Mutations in a minibinder against a DUF2004 domain-containing protein

The binder covers a largely acidic surface of loops and helix, broken by hydrophobic patches, on a DUF2004 domain-containing protein from Exiguobacterium. All structures and binding effects described here are computed, not measured.

Target sequence: MKKLGTFHNQQGNMIVSDPAFLEPDPEFNITIPVAPDSTWTVWYNEDDQPEINLVYLTIEDHADIAADDFDILEGFAVVDSSQLVVMNTANYGKREAIDWEIRNTLEFDDEIDPFYIAISDELMEEEIFLFPFGVAVQLMGDGHYKVRVRRDADQVTGILLVIGEHEDFEEDFE

Starting binder sequence: MTLEELRAFLEEQLEYFRRRKEENAAQGGLNYREAITAIQVVNGLRFVEKLREMERTGSTEEKRRNALRRYVANLIEKLESL

Predicted starting complex, target first:
Amino acid sequence: MKKLGTFHNQQGNMIVSDPAFLEPDPEFNITIPVAPDSTWTVWYNEDDQPEINLVYLTIEDHADIAADDFDILEGFAVVDSSQLVVMNTANYGKREAIDWEIRNTLEFDDEIDPFYIAISDELMEEEIFLFPFGVAVQLMGDGHYKVRVRRDADQVTGILLVIGEHEDFEEDFE
Amino acid sequence: MTLEELRAFLEEQLEYFRRRKEENAAQGGLNYREAITAIQVVNGLRFVEKLREMERTGSTEEKRRNALRRYVANLIEKLESL
């Protein structure tokens, strides 16, 4: 797997959501208790295909994955903009989470929240990118996406998204 | 579809959302789902333009080209189902 970088989760809660929904809501997204004041390393994998198939967040500075190490959480991240974030819940949907300048003047940018616009604009240039509060990724399409977690004792230590075809995982989105 | 056909289809969709925004100006323009889709159309046109540039310059970035084509294909499928 490729290492993208690290980000910090201060409050101890991670959200997996489409950036378009702006608020935690169990109908549309999944929130995950994690260790407060934790540093997360982001990994991703792409095979010979041009698509990112795995996004993996770990407390540890390694990315060794075995499919039987994960539990599938109840519920789904509902994706309606073909985009996904995994980020600090406290900063989700908030304009102040955006510390980069929007590169393009987008038609219709007055019709939707600046948080979504900033994520969407950056994803047009990079299929996956790290920011201070999380990671954003361009998906292959809309649908319901399952979230997998690894635990050490009762503490979540890994968060895995299977977003494309992979030999060791069945696809978890519809 | 050729890149020109993809561009033409997405431009028709863009004109549709422009008209919807004008028609609904008294109600605040596009609703939230329409706004998401309209922005996806704008981004799709940017991807088609990137694909045209890659073709014109003989780009060898096959992974990026296939990803851009897949995004556009999935967007068209969504638009045709609406």
């Amino acid at each position: 797997m490729k290492k993208l970088g690290t980000f910090h989760n201060q409050q101890g809660n991670m959200i997996v959501s489409d950036p378009a929904f702006l608020e935690p809501d169990p109908e549309f997204n999944i929130t995950i208790p994690v260790a407060p004041d934790s540093t997360w390393t982001v990994w991703y994998n792409e095979d010979d295909q041009p698509e990112i198939n795995l996004v993996y967040l770990t407390i540890e500075d390694h990315a060794d994955i075995a499919a039987d190490d994960f539990d599938i959480l109840e519920g789904f991240a509902v994706v309606d903009s073909s985009q996904l974030v995994v980020m600090n819940t406290a900063n989700y949907g908030k304009r102040e989470a955006i510390d980069w300048e929007i590169r393009n003047t987008l038609e219709f940018d007055d019709e939707i929240d600046p948080f979504y616009i900033a994520i969407s604009d950056e994803l047009m240039e990079e299929e996956i990118f790290l920011f201070p509060f999380g990671v954003a990724v361009q998906l292959m399409g809309d649908g319901h996406y399952k979230v997998r977690v690894r635990r050490d004792a009762d503490q979540v230590t890994g968060i895995l998204l299977v977003i494309g075809e992979h030999e060791d995982f069945e696809e978890d989105f519809e | 579809m050729t890149l020109e056909e993809l561009r033409a289809f997405l431009e028709e969709q863009l004109e549709y959302f422009r008209r919807r925004k004008e028609e609904n100006a008294a109600q605040g323009g596009l609703n939230y789902r329409e706004a998401i889709t309209a922005i996806q159309v704008v981004n799709g046109l940017r991807f088609v333009e990137k694909l045209r540039e890659m073709e014109r310059t003989g780009s060898t970035e096959e992974k990026r080209r296939n990803a851009l084509r897949r995004y556009v294909a999935n967007l068209i499928e969504k638009l045709e189902s609406l």

The starting design, an 82-residue minibinder with three helices, is the first running best. Helix 1 lies against target Phe108, helix 2 crosses target Ile112 and Met124, and helix 3 reaches target Glu51 and Met140.

The first mutant, N66D/N74Q, alters helix 3, where Asn66 rests on target Pro50 and Asn74 hydrogen-bonds to the backbone of target Met140. It is predicted to be strongly affinity-lowering. Both contacts disappear, the binder shifts, and its Leu14 and Phe17 leave target Phe108. The lost contacts may help set the pose, but the two mutations cannot be judged separately.

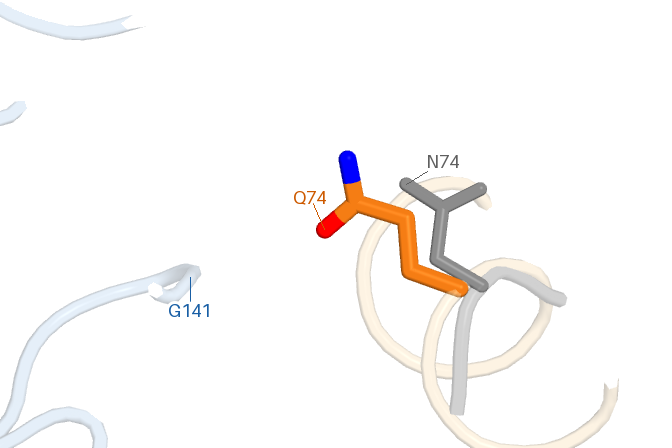
N74Q near target Gly141, with the old binder laid onto the new pose, the old side chain gray, the new one orange and target residues blue. Dashes in these pictures mark polar contacts in a single prediction; the discussion ignores those that don't recur across predictions.

I39H replaces a helix 2 isoleucine that contacts target Ile112, Tyr116 and Ile117. This mutant is expected to bind more tightly than the running best and is carried forward. His39 stays against target Ile112 and adds a hydrogen bond to target Asp109, suggesting that the site suits a ring that can both pack and donate a hydrogen bond.

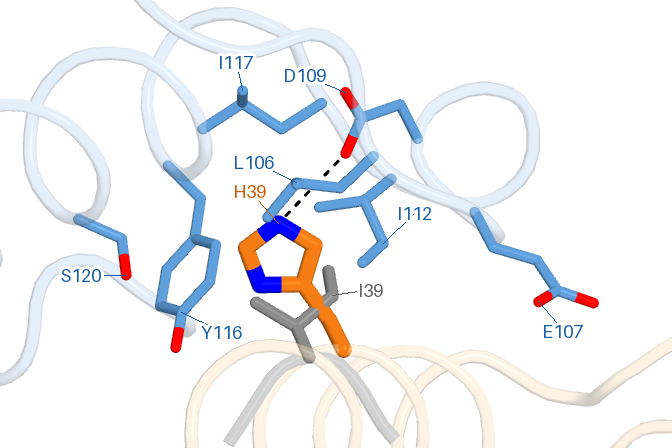
I39H among target Leu106, Asp109, Ile112, Tyr116 and Ile117.

L30K changes a leucine in the loop after helix 1 that lies against target Phe108. Built from the running best, it is predicted to be the weaker binder. Lys30 only grazes target Asp110 and Glu111, so it probably gives up hydrophobic contact without gaining a steady salt bridge.

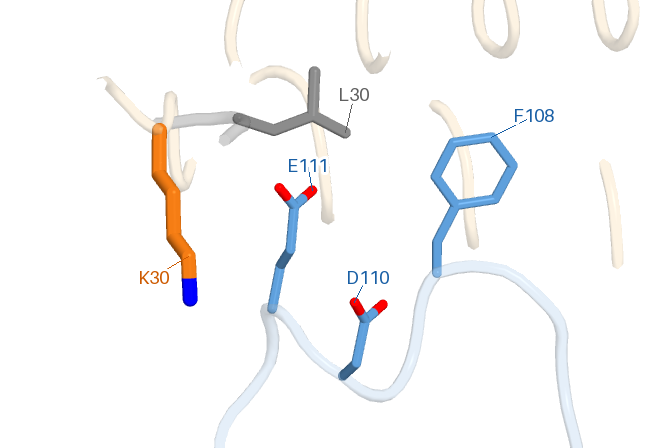
L30K beside target Phe108, Asp110 and Glu111.

Y32W/I36R/K78L spans helices 2 and 3. Binder Tyr32 touches target Leu22, binder Ile36 contacts target Ala20, Ile112 and Tyr116, and binder Tyr32 and Lys78 hydrogen-bond to the target backbone at Ala20 and Asp80, respectively. In predicted binding, the mutant is a large step backward. No reliable pose emerges, so contacts cannot explain the loss.

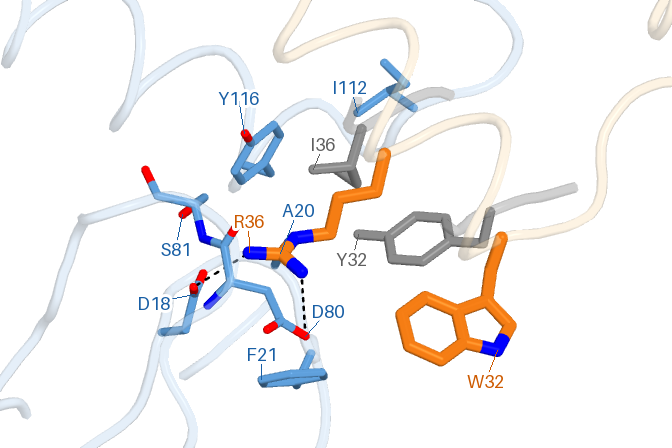
I36R and Y32W with target Ala20, Phe21, Asp80, Ile112 and Tyr116.

R18N/A38I/V42M replaces Arg18 in helix 1, salt-bridged to target Glu107, and two helix 2 residues on target Phe108, of which Val42 also meets target Leu106. Introducing these mutations brings a steep decline in computed binding. The binder cannot be placed with confidence, leaving a lost salt bridge and crowding at the phenylalanine as untested explanations.

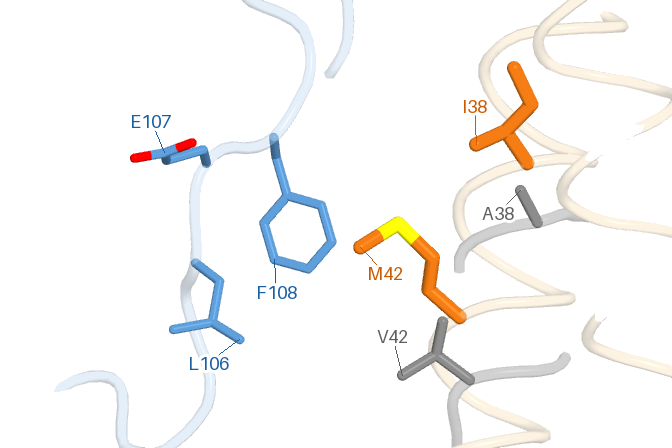
V42M and A38I near target Leu106, Glu107 and Phe108.

R18W changes only the arginine paired with target Glu107. Binding is expected to fall. Trp18 hydrogen-bonds to that glutamate and packs against it and target Phe108, but the salt bridge is gone and binder Phe17 loses its contact. Added aromatic surface apparently does not make up for the charge.

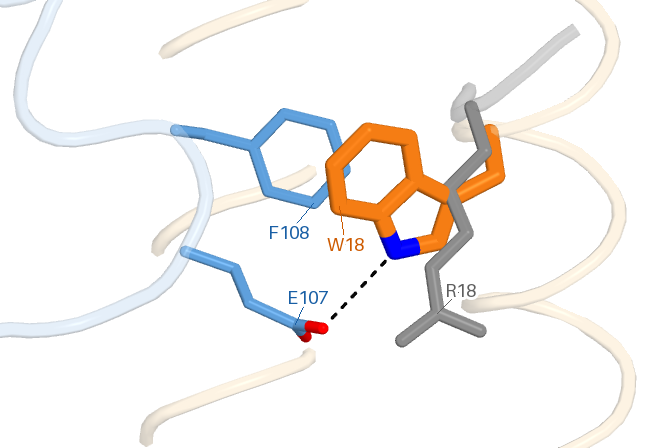
R18W beside target Glu107 and Phe108.

L14W/H39V/R70K alters each helix. Binder Leu14 touches target Phe108, binder His39 engages target Asp109 and Ile112, and binder Arg70 pairs with target Glu51 while resting on target Met140. The prediction classes this mutant as strongly affinity-lowering. Its pose is uncertain, and although valine cannot make the histidine's hydrogen bond, no single cause can be assigned.

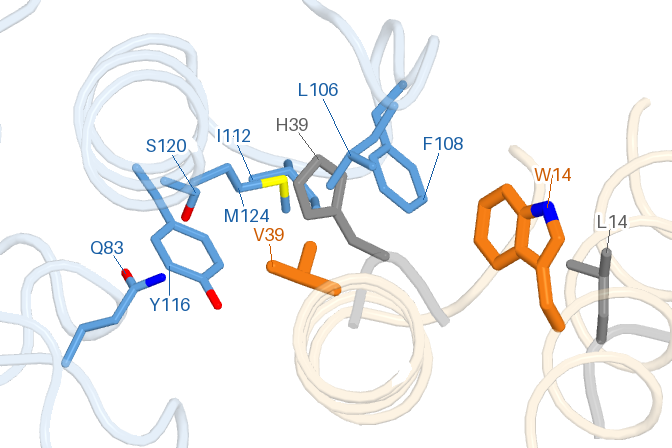
H39V and L14W with target Leu106, Phe108, Ile112 and Tyr116.

K78T shortens the helix 3 lysine that hydrogen-bonds to the backbone of target Asp80. By prediction, it should bind far less tightly than the running best. Thr78 hydrogen-bonds to target Asp142 instead. Despite contacts gained elsewhere, a short neutral side chain seems a poor substitute for a long positive one near two aspartates.

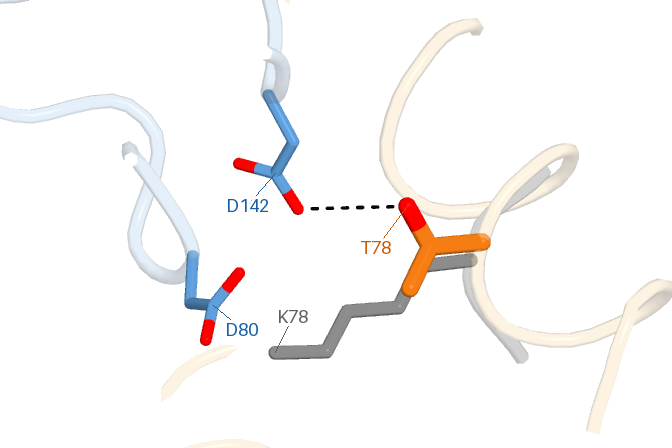
K78T near target Asp80 and Asp142.

F17Y adds a hydroxyl to a helix 1 ring that leans on target Phe108. Modelled against the running best, it is neither stronger nor weaker, and it is not kept. Tyr17 makes only glancing contact with the phenylalanine, which suggests that close packing from this position is dispensable.

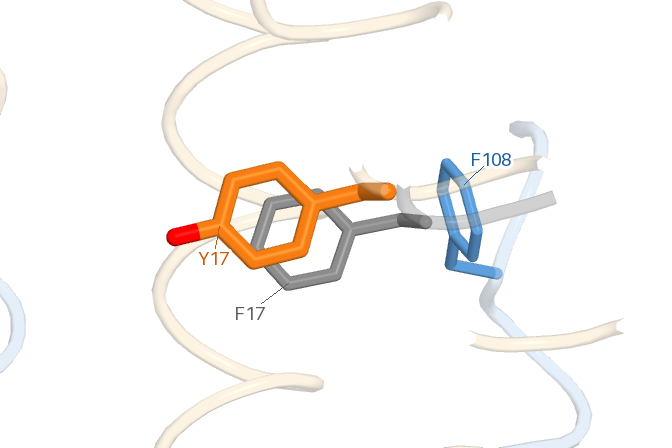
F17Y beside target Phe108.

Y32L/Q40Y alters helix 2, where Tyr32 engages target Ala20 and Leu22, and Gln40 skims target Asp80, Ser81 and Tyr116. In computed binding, it is neither a gain nor a loss, and the running best stands. Leu32 settles on target Phe21 and Ile112, and Tyr40 on target Met124, while binder Ile36 and His39 leave target Ile112. These changes may cancel.

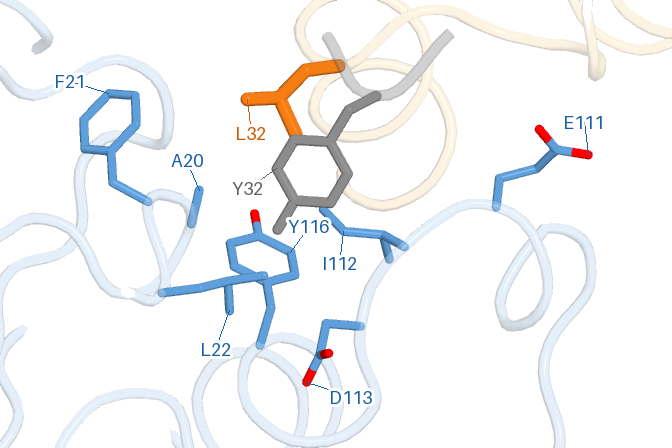
Y32L among target Ala20, Phe21, Leu22 and Ile112.

G28H/A38M enlarges a loop glycine at the edge of target Glu111 and the helix 2 alanine on target Phe108. The result is a sharp decline in predicted binding. His28 remains peripheral, Met38 only brushes target Glu107, and the pose shifts, taking binder Leu14 and Phe17 off target Phe108. Crowding at position 38 would fit the earlier mutant containing A38I too, though neither isolates it.

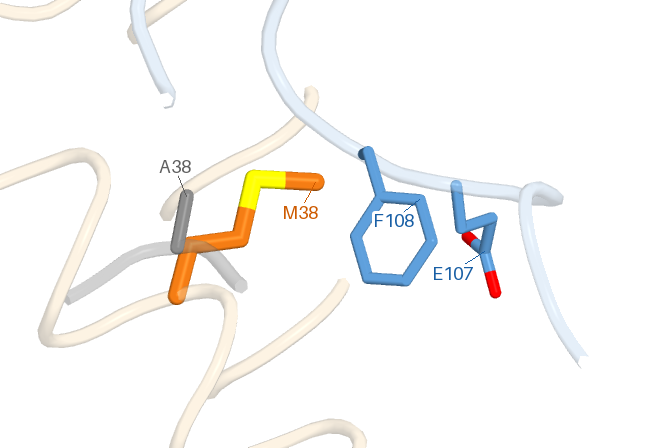
A38M near target Glu107 and Phe108.

Q40E puts a charge on the helix 2 position that lightly touches target Asp80, Ser81 and Tyr116. For this mutant, binding is expected to fall. Glu40 contacts target Ser81 but lies close to target Asp142, so repulsion between the carboxylates is the likely cost.

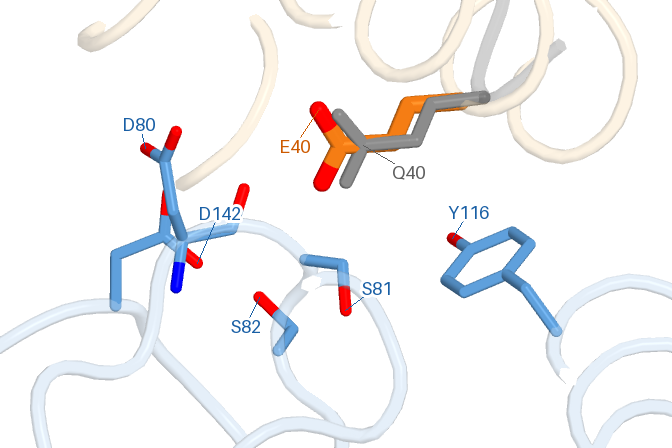
Q40E with target Asp80, Ser81, Tyr116 and Asp142.

F17Y/K21R changes two helix 1 residues on target Phe108; the lysine also forms salt bridges with target Asp110 and Glu111. The pair is predicted to be affinity-enhancing and joins I39H in the running best. Arg21 bridges target Glu107 and Glu111 while staying on Phe108, which binder Tyr17 scarcely reaches. Because F17Y alone is neutral, the gain probably comes from arginine, whose broad charged group can span two carboxylates.

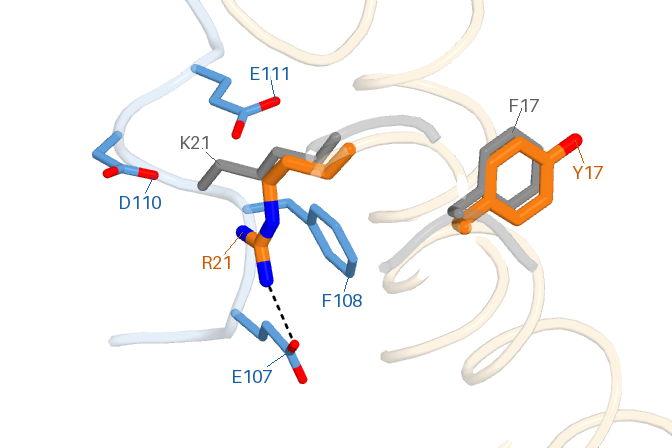
K21R and F17Y beside target Glu107, Phe108, Asp110 and Glu111.

Y32R/N43Q/E77R replaces helix 2 residues Tyr32, now on target Leu22 and Ile112, and Asn43, on target Met124, along with Glu77 of helix 3, which has no stable partner. This mutant is expected to bind much less tightly than the running best. Arg32 trades its packing for a hydrogen bond to the backbone of target Phe21, while the other two positions change little in their contacts. Binder Ile36 also leaves target Ile112, so lost hydrophobic cover is a plausible, unproven cause.

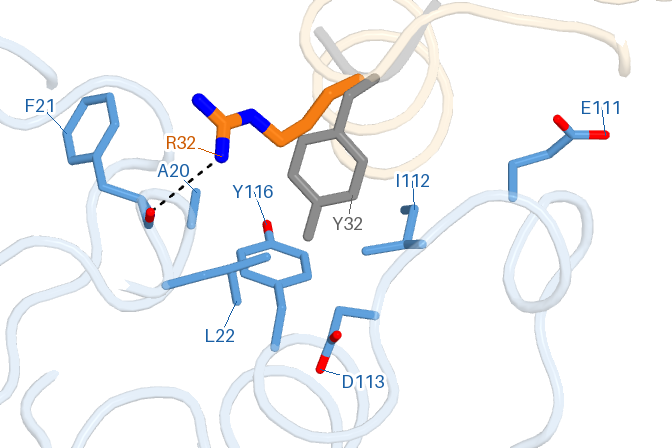
Y32R among target Ala20, Phe21, Leu22 and Ile112.

N43Q/Y71F/N74R alters binder Asn43, on target Met124, and two helix 3 residues: Tyr71, against target Met124 and Gln138, and Asn74, now only loosely touching target Ser82, Met140 and Gly141. Built from the running best, it is predicted to be the stronger binder and is kept. Gln43 adds a hydrogen bond to target Ser120, Phe71 stays on target Gln138, and Arg74 hydrogen-bonds to the backbone of target Leu139 and Met140. Longer reach at positions 43 and 74 may help, but the three mutations share the credit.

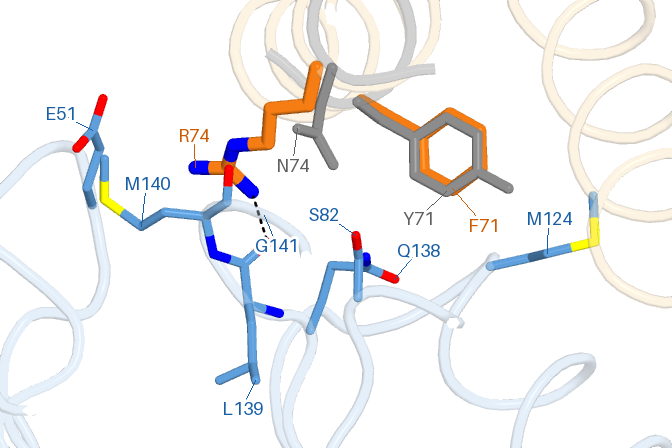
N74R and Y71F with target Met124, Gln138, Leu139, Met140 and Gly141.

The best design overall is F17Y/K21R/I39H/N43Q/Y71F/N74R. It is predicted to bind far better than the start, with a confidently modelled interface.

Final binder sequence: MTLEELRAFLEEQLEYYRRRREENAAQGGLNYREAITAHQVVQGLRFVEKLREMERTGSTEEKRRNALRRFVARLIEKLESL

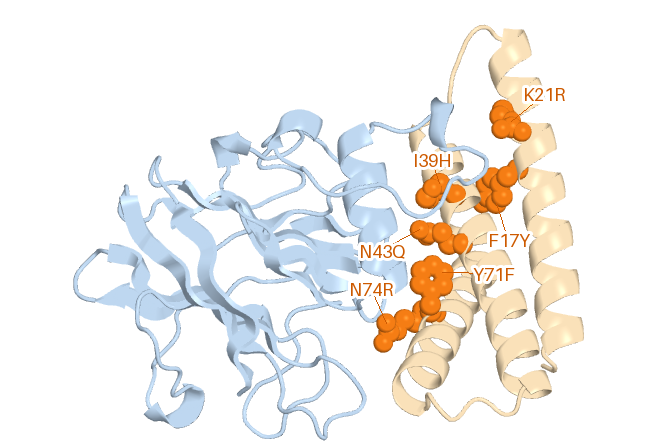
The final complex, with the target pale blue, the binder pale orange and side chains that differ from the start as orange spheres.

The predictions favor a closely fitted hydrophobic center. Binder Leu14, Ala38 and Val42 surround target Phe108; binder Tyr32, Ala35 and Ile36 cover target Ile112; and binder Phe47 meets target Met124. Within this center, histidine is preferred to isoleucine at binder position 39, where it also hydrogen-bonds to target Asp109. Position 17 accepts either phenylalanine or tyrosine.

Around the center, the predictions favor long positive side chains: binder Arg18 and Arg21 at target Glu107 and Glu111, and binder Lys78 at target Asp80 and Asp142. Binder Gln43, Phe71 and Arg74 are favored as a set. The predictions argue against removing the charge at binder position 18 or 78, placing an acid at 40, or exchanging Leu30 for lysine. On the weaker evidence of combined mutations, they also disfavor bulk at 38 and arginine in place of the packing residues at 32 and 36.